# Designing a minibinder against a DUF7344 domain-containing protein from Natronorubrum

Target sequence, possibly one domain of the protein: MPDTGMISHDEDELLETAVVVLSHPWRRFFARYATRYRSGTFLVDEFATALTDRVVGPLDLTDVQTKLRHVHLPKLADAGLLEYDLVAERISPNYELLDGALDSLRLTVEEIQHERADSEWMGID

Starting binder, 66 residues: SPPSSRDMIDFIFEILDIIDEMRENGITEETKRKLKRAIDNFVSKFGESAGELAIALASKLLALLQ

Co-folded model of the target and the binder:
Amino acid sequence: MPDTGMISHDEDELLETAVVVLSHPWRRFFARYATRYRSGTFLVDEFATALTDRVVGPLDLTDVQTKLRHVHLPKLADAGLLEYDLVAERISPNYELLDGALDSLRLTVEEIQHERADSEWMGID
Amino acid sequence: SPPSSRDMIDFIFEILDIIDEMRENGITEETKRKLKRAIDNFVSKFGESAGELAIALASKLLALLQ
């Protein structure tokens, strides 16, 4: 049943989805932007302006818009993290999946804590 | 007090941004200073043990991004 996606075998898929977010600074910014205000849908150009102002630099807006439309929004959409309406130029984040993907980092913290407990016998920091 | 999940995620994102800068521009004295400052700020706020855990987390995530 697909609705059992909260079981442990789906945790690997959530971490893989988190890697899509983590692997590029613009996609990390998307995660921060979408989850900070949770405003529902927003315009591509609205997001591009924010990304340009906060991350890239104001002289690069046209380049940011191009790479968002052709590279980053497609990657996020393919991972299921958003739906992108090309005609309306609106982004609709999948907040449930995004929240789940980011929460998978907490599970990674727990794994590291177990590994550090095991390694204390060897004096490894 | 211990860092929240949000504190850890924010720190991880900051570390990854610096690592991306290192990949783009090389490991420079400037990027080394940025990394040290980010770690020192986190340790100052949350303690040495939290810093060690956060660095281990960042290292593990970097391996997953390979």

The target site is helical. One stretch includes Leu22, Ser23, Arg28, Arg32 and Thr35, and another runs from Leu102 to Arg116, mixing hydrophobic and polar side chains. All structures are modeled, and every verdict on binding is a prediction drawn from them, not a measurement.

Each variant edits the current lead, initially the starting binder.

1. What comes of glutamate in place of Ile55, alanine in place of Leu57 and phenylalanine in place of Lys60, all in helix 3? Predicted binding is improved, and this becomes the current lead. The starting binder has no reliable placement, but now Ala57 rests on target Val109, Phe60 lies against target Leu105, Thr108, Val109 and Ile112, and Glu55 grazes target Arg116. A ring plausibly suits that largely hydrophobic patch better than a charge, though no edit is tested alone.

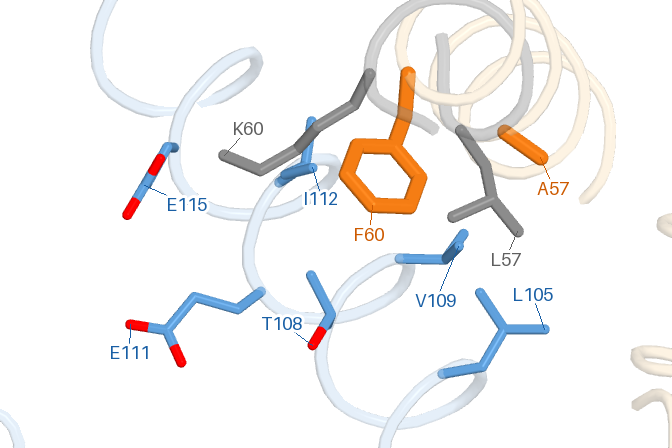
Phenylalanine in place of Lys60 and alanine in place of Leu57 near target Val109 and Ile112, with old side chains gray, new ones orange and target residues blue. Only one of the repeated predictions is pictured each time, with dashes for its possible hydrogen bonds; only those that persist from model to model count as bonds in the text.

2. What about phenylalanine in place of Leu53, in helix 3? The variant scores far above the current lead and replaces it. Leucine meets target Glu110 and Gln113, whereas the ring meets Val109 and Glu110, probably burying more hydrophobic surface. Binder Glu52 also settles against target Gln113 and escapes the like charge of target Glu120.

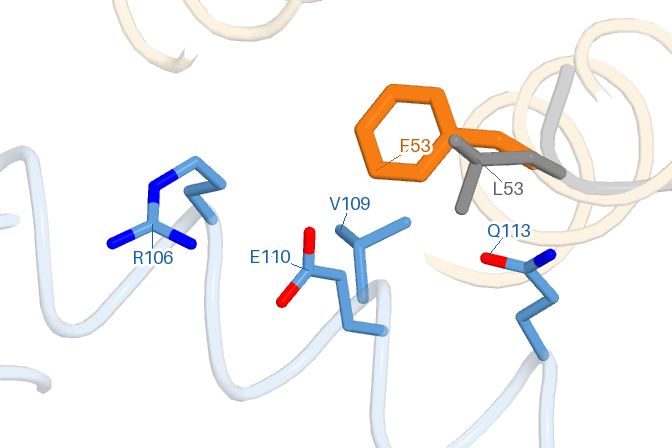
Phenylalanine in place of Leu53, with target Val109, Glu110 and Gln113.

3. How do leucine in place of Phe13, in helix 1, and glutamine in place of Leu64, in helix 3, fare? Predicted binding is essentially unchanged, so neither is kept. Leu13 still touches target Arg28 and Arg32 but gives up Leu22, Ala31 and Leu102, suggesting that the ring's extra reach is dispensable. Binder position 64 makes no lasting contact either way.

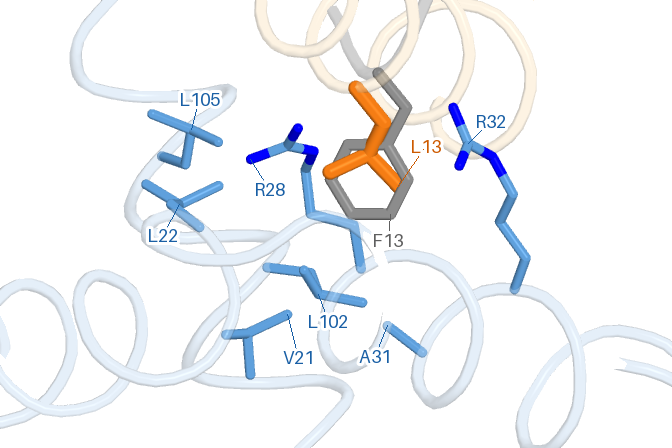
Leucine in place of Phe13, with target Leu22, Arg28 and Arg32.

4. What follows from glutamine in place of Met8, asparagine in place of Phe13 and leucine in place of Ala57? The calculation strongly disfavors the variant, which is dropped. It cannot be placed reliably, whereas the current lead sets Met8 against target Arg106, Phe13 around target Arg32 and Ala57 just within reach of target Val109. Crowding at 57 or polarity at 13 could be responsible.

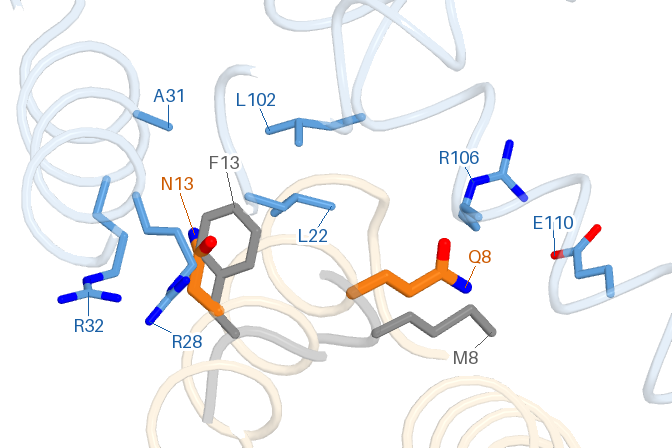
Asparagine in place of Phe13 and glutamine in place of Met8, with target Arg32 and Arg106.

5. What happens in helix 3 with aspartate in place of Glu52, leucine in place of Phe53 and lysine in place of Leu64? Predicted binding is greatly reduced, and the current lead stays. Asp52 still meets target Gln113, and Lys64 finds no steady partner. Leu53 trades target Val109 for Gln113, reversing variant 2, which makes it the likeliest cause.

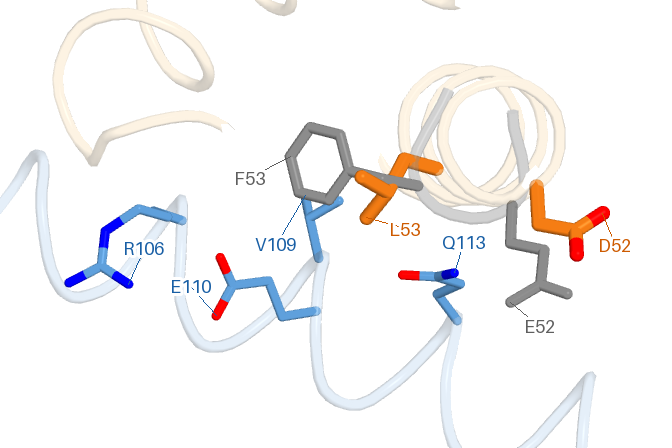
Leucine in place of Phe53 and aspartate in place of Glu52, with target Val109 and Gln113.

6. How does helix 1 respond to glutamine in place of Met8, leucine in place of Phe13 and tyrosine in place of Asp20? The set is expected to help and joins the current lead. Gln8 adds a hydrogen bond to target Arg106, and Leu13 covers less surface but gains a backbone hydrogen bond with target Arg32. Tyr20 exchanges a salt bridge to target Arg28 for packing against Leu22, Ser23 and Arg28. Binder Ile9, Ile12 and Phe53 also close around target Arg106, while binder Ser5 loses its hydrogen bond there. No single edit can be credited.

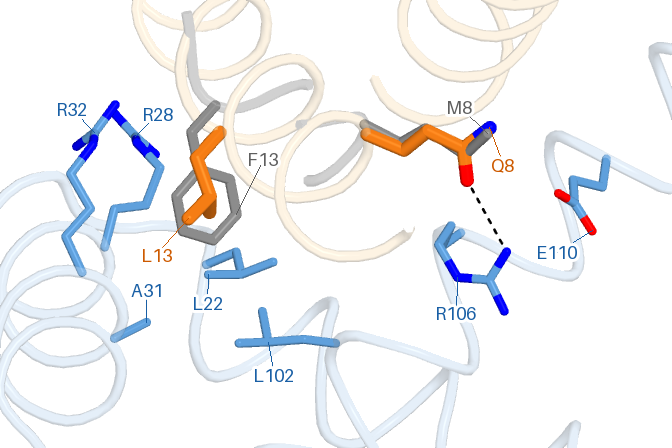
Leucine in place of Phe13 and glutamine in place of Met8, with target Arg32 and Arg106.

7. What about tryptophan in place of both Gln8 and Leu16, with serine in place of Phe53? This scores far below the current lead and is discarded. Trp8 reaches target Val109 but forfeits the hydrogen bond to Arg106, while Trp16 adds target Leu105 to Leu22 and Arg28. Ser53 hydrogen-bonds to target Gln113, probably poor compensation for the ring's packing against Arg106, Val109 and Glu110.

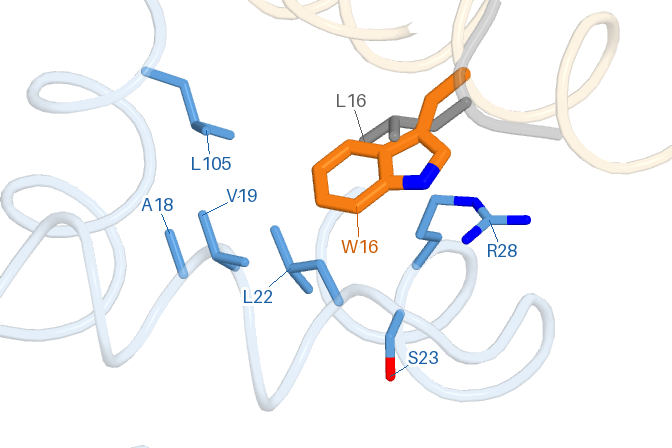
Tryptophan in place of Leu16, with target Leu22, Arg28 and Leu105.

8. What comes of glutamine in place of Ser5, glutamate in place of Arg6 and valine in place of Ala57? Together they are expected to hurt badly, so none is kept. Gln5 and Val57 retain their respective target partners, Arg106 and Val109, but Glu6 loses arginine's hydrogen bond to target Thr35. Binder Phe53 and Ala56 also slip off target Arg106 and Ile112, perhaps because branched valine nudges helix 3.

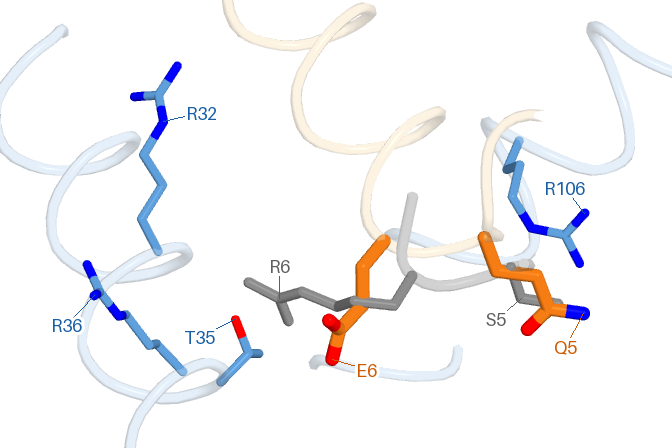
Glutamate in place of Arg6 and glutamine in place of Ser5, with target Thr35 and Arg106.

9. How do glutamate in place of Leu13, phenylalanine in place of Tyr20 and leucine in place of Phe60 fare? Predicted binding is sharply reduced, and the current lead stands. Glu13 only brushes target Arg32 and Leu102, Phe20 keeps only target Ser23, and Leu60 retains target Thr108 and Ile112. Binder Arg6 loses its hydrogen bond to target Thr35, and binder Asp17 its salt bridge to target Arg32, suggesting that helix 1 loosens.

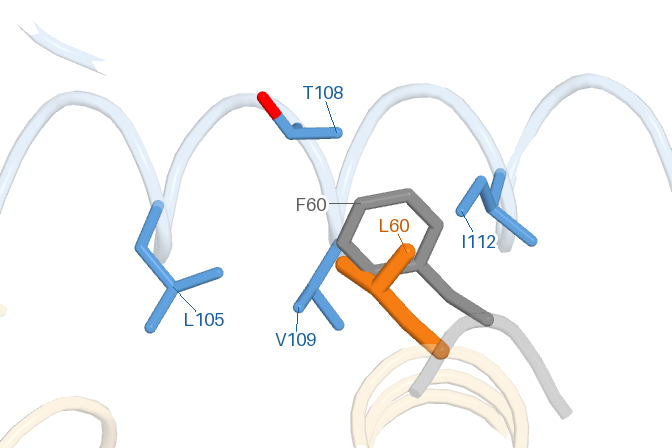
Leucine in place of Phe60, with target Thr108 and Ile112.

10. What does alanine in place of both Gln8 and Glu52 do? The variant scores below the current lead and is set aside. The alanines still touch target Arg106 and Gln113, respectively, but a methyl group cannot supply glutamine's hydrogen bond to Arg106, which may explain the decline.

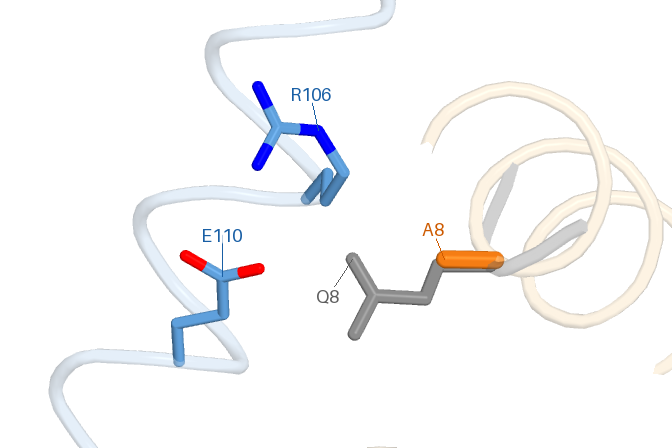
Alanine in place of Gln8, with target Arg106 and Glu110.

11. What about asparagine in place of Tyr20 and glutamine in place of Glu52? The calculation disfavors the pair, and neither is adopted. Gln52 stays against target Gln113. Asn20 meets target Pro25 and Arg28 but leaves Leu22 and Ser23, and binder Ile12 loses target Leu105. The small amide may cover this surface less well than a ring.

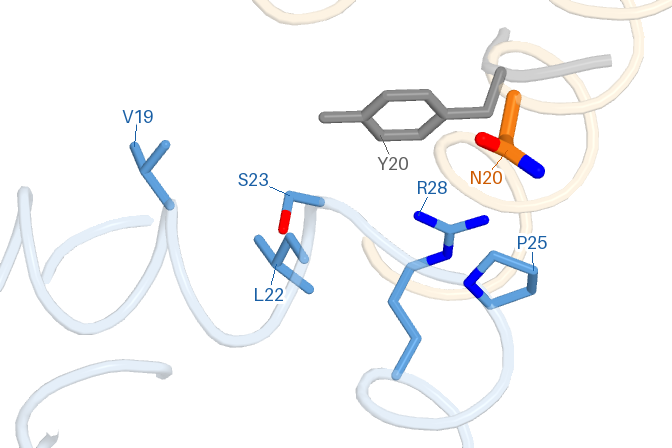
Asparagine in place of Tyr20, with target Leu22, Ser23, Pro25 and Arg28.

12. What does tryptophan in place of Ala57, in helix 3, do? Predicted binding is greatly reduced, so alanine stays. Alanine sits directly against target Val109, and with tryptophan no dependable complex emerges. This lone edit suggests there is no room for a large side chain.

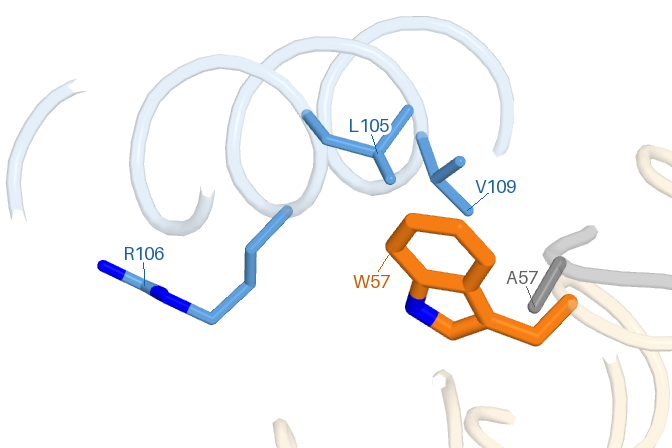
Tryptophan in place of Ala57, with target Leu105, Arg106 and Val109.

13. What follows from glutamate in place of Ala56 and leucine in place of Ala57? The variant scores far below the current lead and is dropped. Ala56 lies against target Ile112 and Gln113, and Ala57 against Val109, but the edited binder finds no convincing position. Longer side chains probably hold the helices apart.

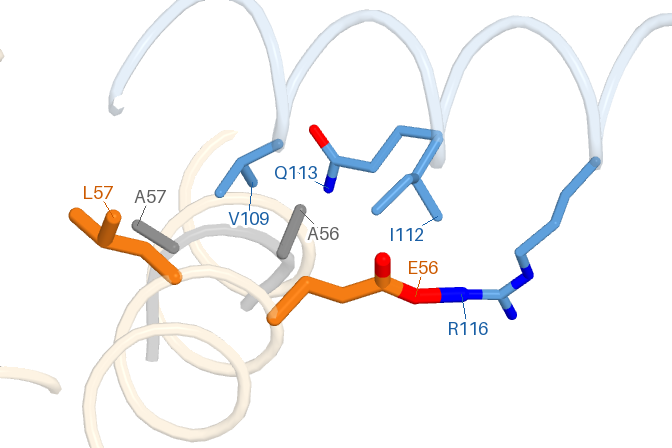
Glutamate in place of Ala56 and leucine in place of Ala57, with target Val109, Ile112 and Gln113.

14. How do glutamate in place of Ile9, glutamine in place of Leu16 and isoleucine in place of Phe60 fare? They are expected to hurt severely and are not kept. In the current lead, Ile9 meets target Leu102 and Arg106, Leu16 meets target Leu22 and Arg28, and Phe60 meets target Thr108 and Ile112. The variant's placement is uncertain, plausibly because polar groups suit the target's leucines poorly.

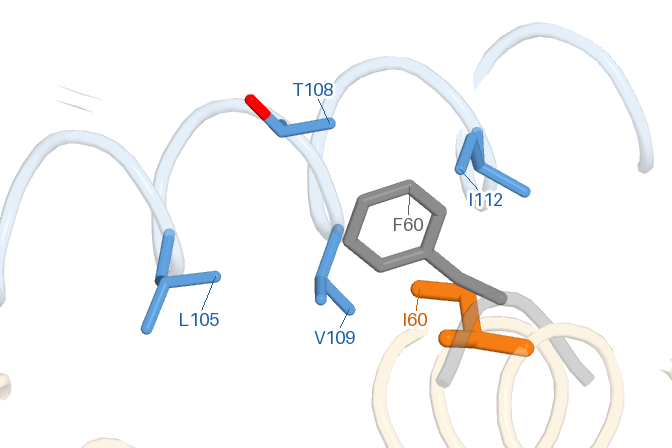
Isoleucine in place of Phe60, overlaid on the current lead's pose, with target Thr108 and Ile112.

15. What happens with lysine in place of Glu14, leucine in place of Tyr20 and methionine in place of Ala56? The calculation strongly disfavors this, and the current lead remains. Without a trustworthy arrangement, explanations are tentative. Lysine may repel target Arg32, which Glu14 skims, leucine may lack tyrosine's reach, and methionine may crowd target Ile112 and Gln113.

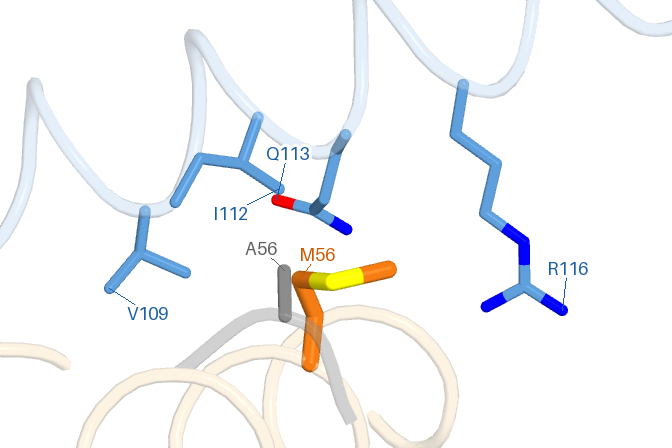
Methionine in place of Ala56, with target Ile112 and Gln113.

16. How does helix 1 respond to valine in place of Ile12, phenylalanine in place of Leu13 and arginine in place of Asp17? Predicted binding is much reduced, and the edits are discarded. The binder no longer settles reliably. Asp17 forms salt bridges with target Arg28 and Arg32, so charge reversal is the main suspect. Shortening Ile12 may also cost packing against target Leu105 and Arg106, whereas earlier leads accommodate Phe13.

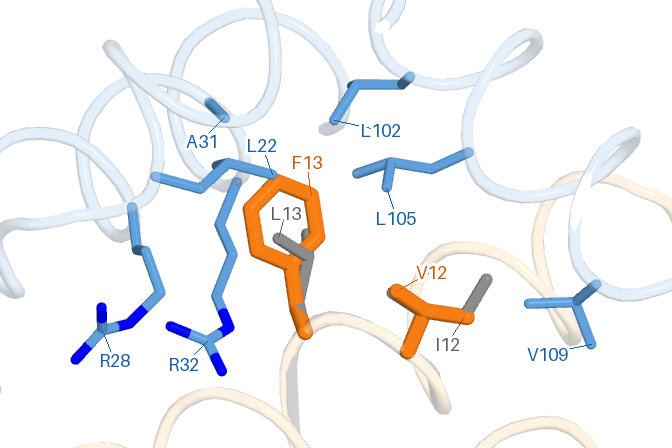
Phenylalanine in place of Leu13 and valine in place of Ile12, overlaid on the current lead's pose, with target Arg32 and Leu105.

17. What comes of aspartate in place of Glu24, in helix 1, and serine in place of Glu52, in helix 3? The variant scores above the current lead and succeeds it. Ser52 keeps the contact with target Gln113 and adds a hydrogen bond, while binder Ile12 gains target Val109. Neither residue at binder position 24 steadily touches the target, so serine seems the likelier contributor.

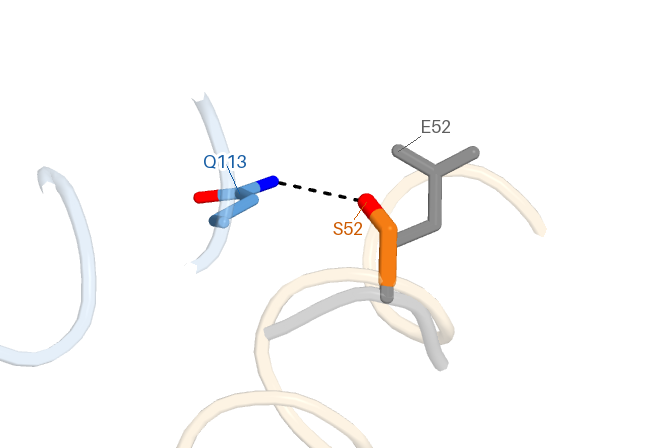
Serine in place of Glu52, with target Gln113.

Variant 17 is the best overall, building on variants 1, 2 and 6, with predicted binding far above the start: SPPSSRDQIDFILEILDIIYEMRDNGITEETKRKLKRAIDNFVSKFGESAGSFAEAAASFLLALLQ

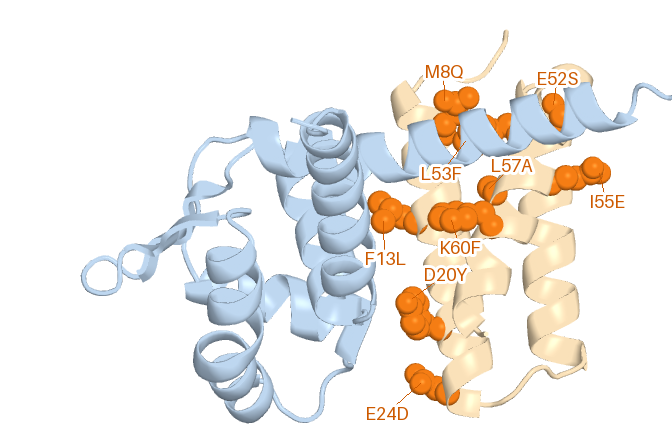
The whole final complex, with the target pale blue, the binder pale orange and side chains that differ from the start as orange spheres.

In binder helix 3, the predictions favor phenylalanines at 53 and 60 flanking small alanines at 56 and 57, together covering target Val109 and Ile112. Beside them, binder Ser52 hydrogen-bonds to target Gln113, and binder Glu55 pairs with target Arg116.

In helix 1, they favor hydrophobic Ile9, Ile12, Leu13 and Leu16 against the target's leucines and arginines, with Tyr20 against target Ser23. Binder Arg6 and Gln8 supply hydrogen bonds to target Thr35 and Arg106, and acidic Asp17 complements target Arg28 and Arg32.

The predictions argue most directly against a bulky side chain at binder position 57 or losing the ring at 53, the positions tested alone. Combined edits also warn against bulk at 56, polar side chains at 9, 13 or 16, and charge reversal at 6 or 17.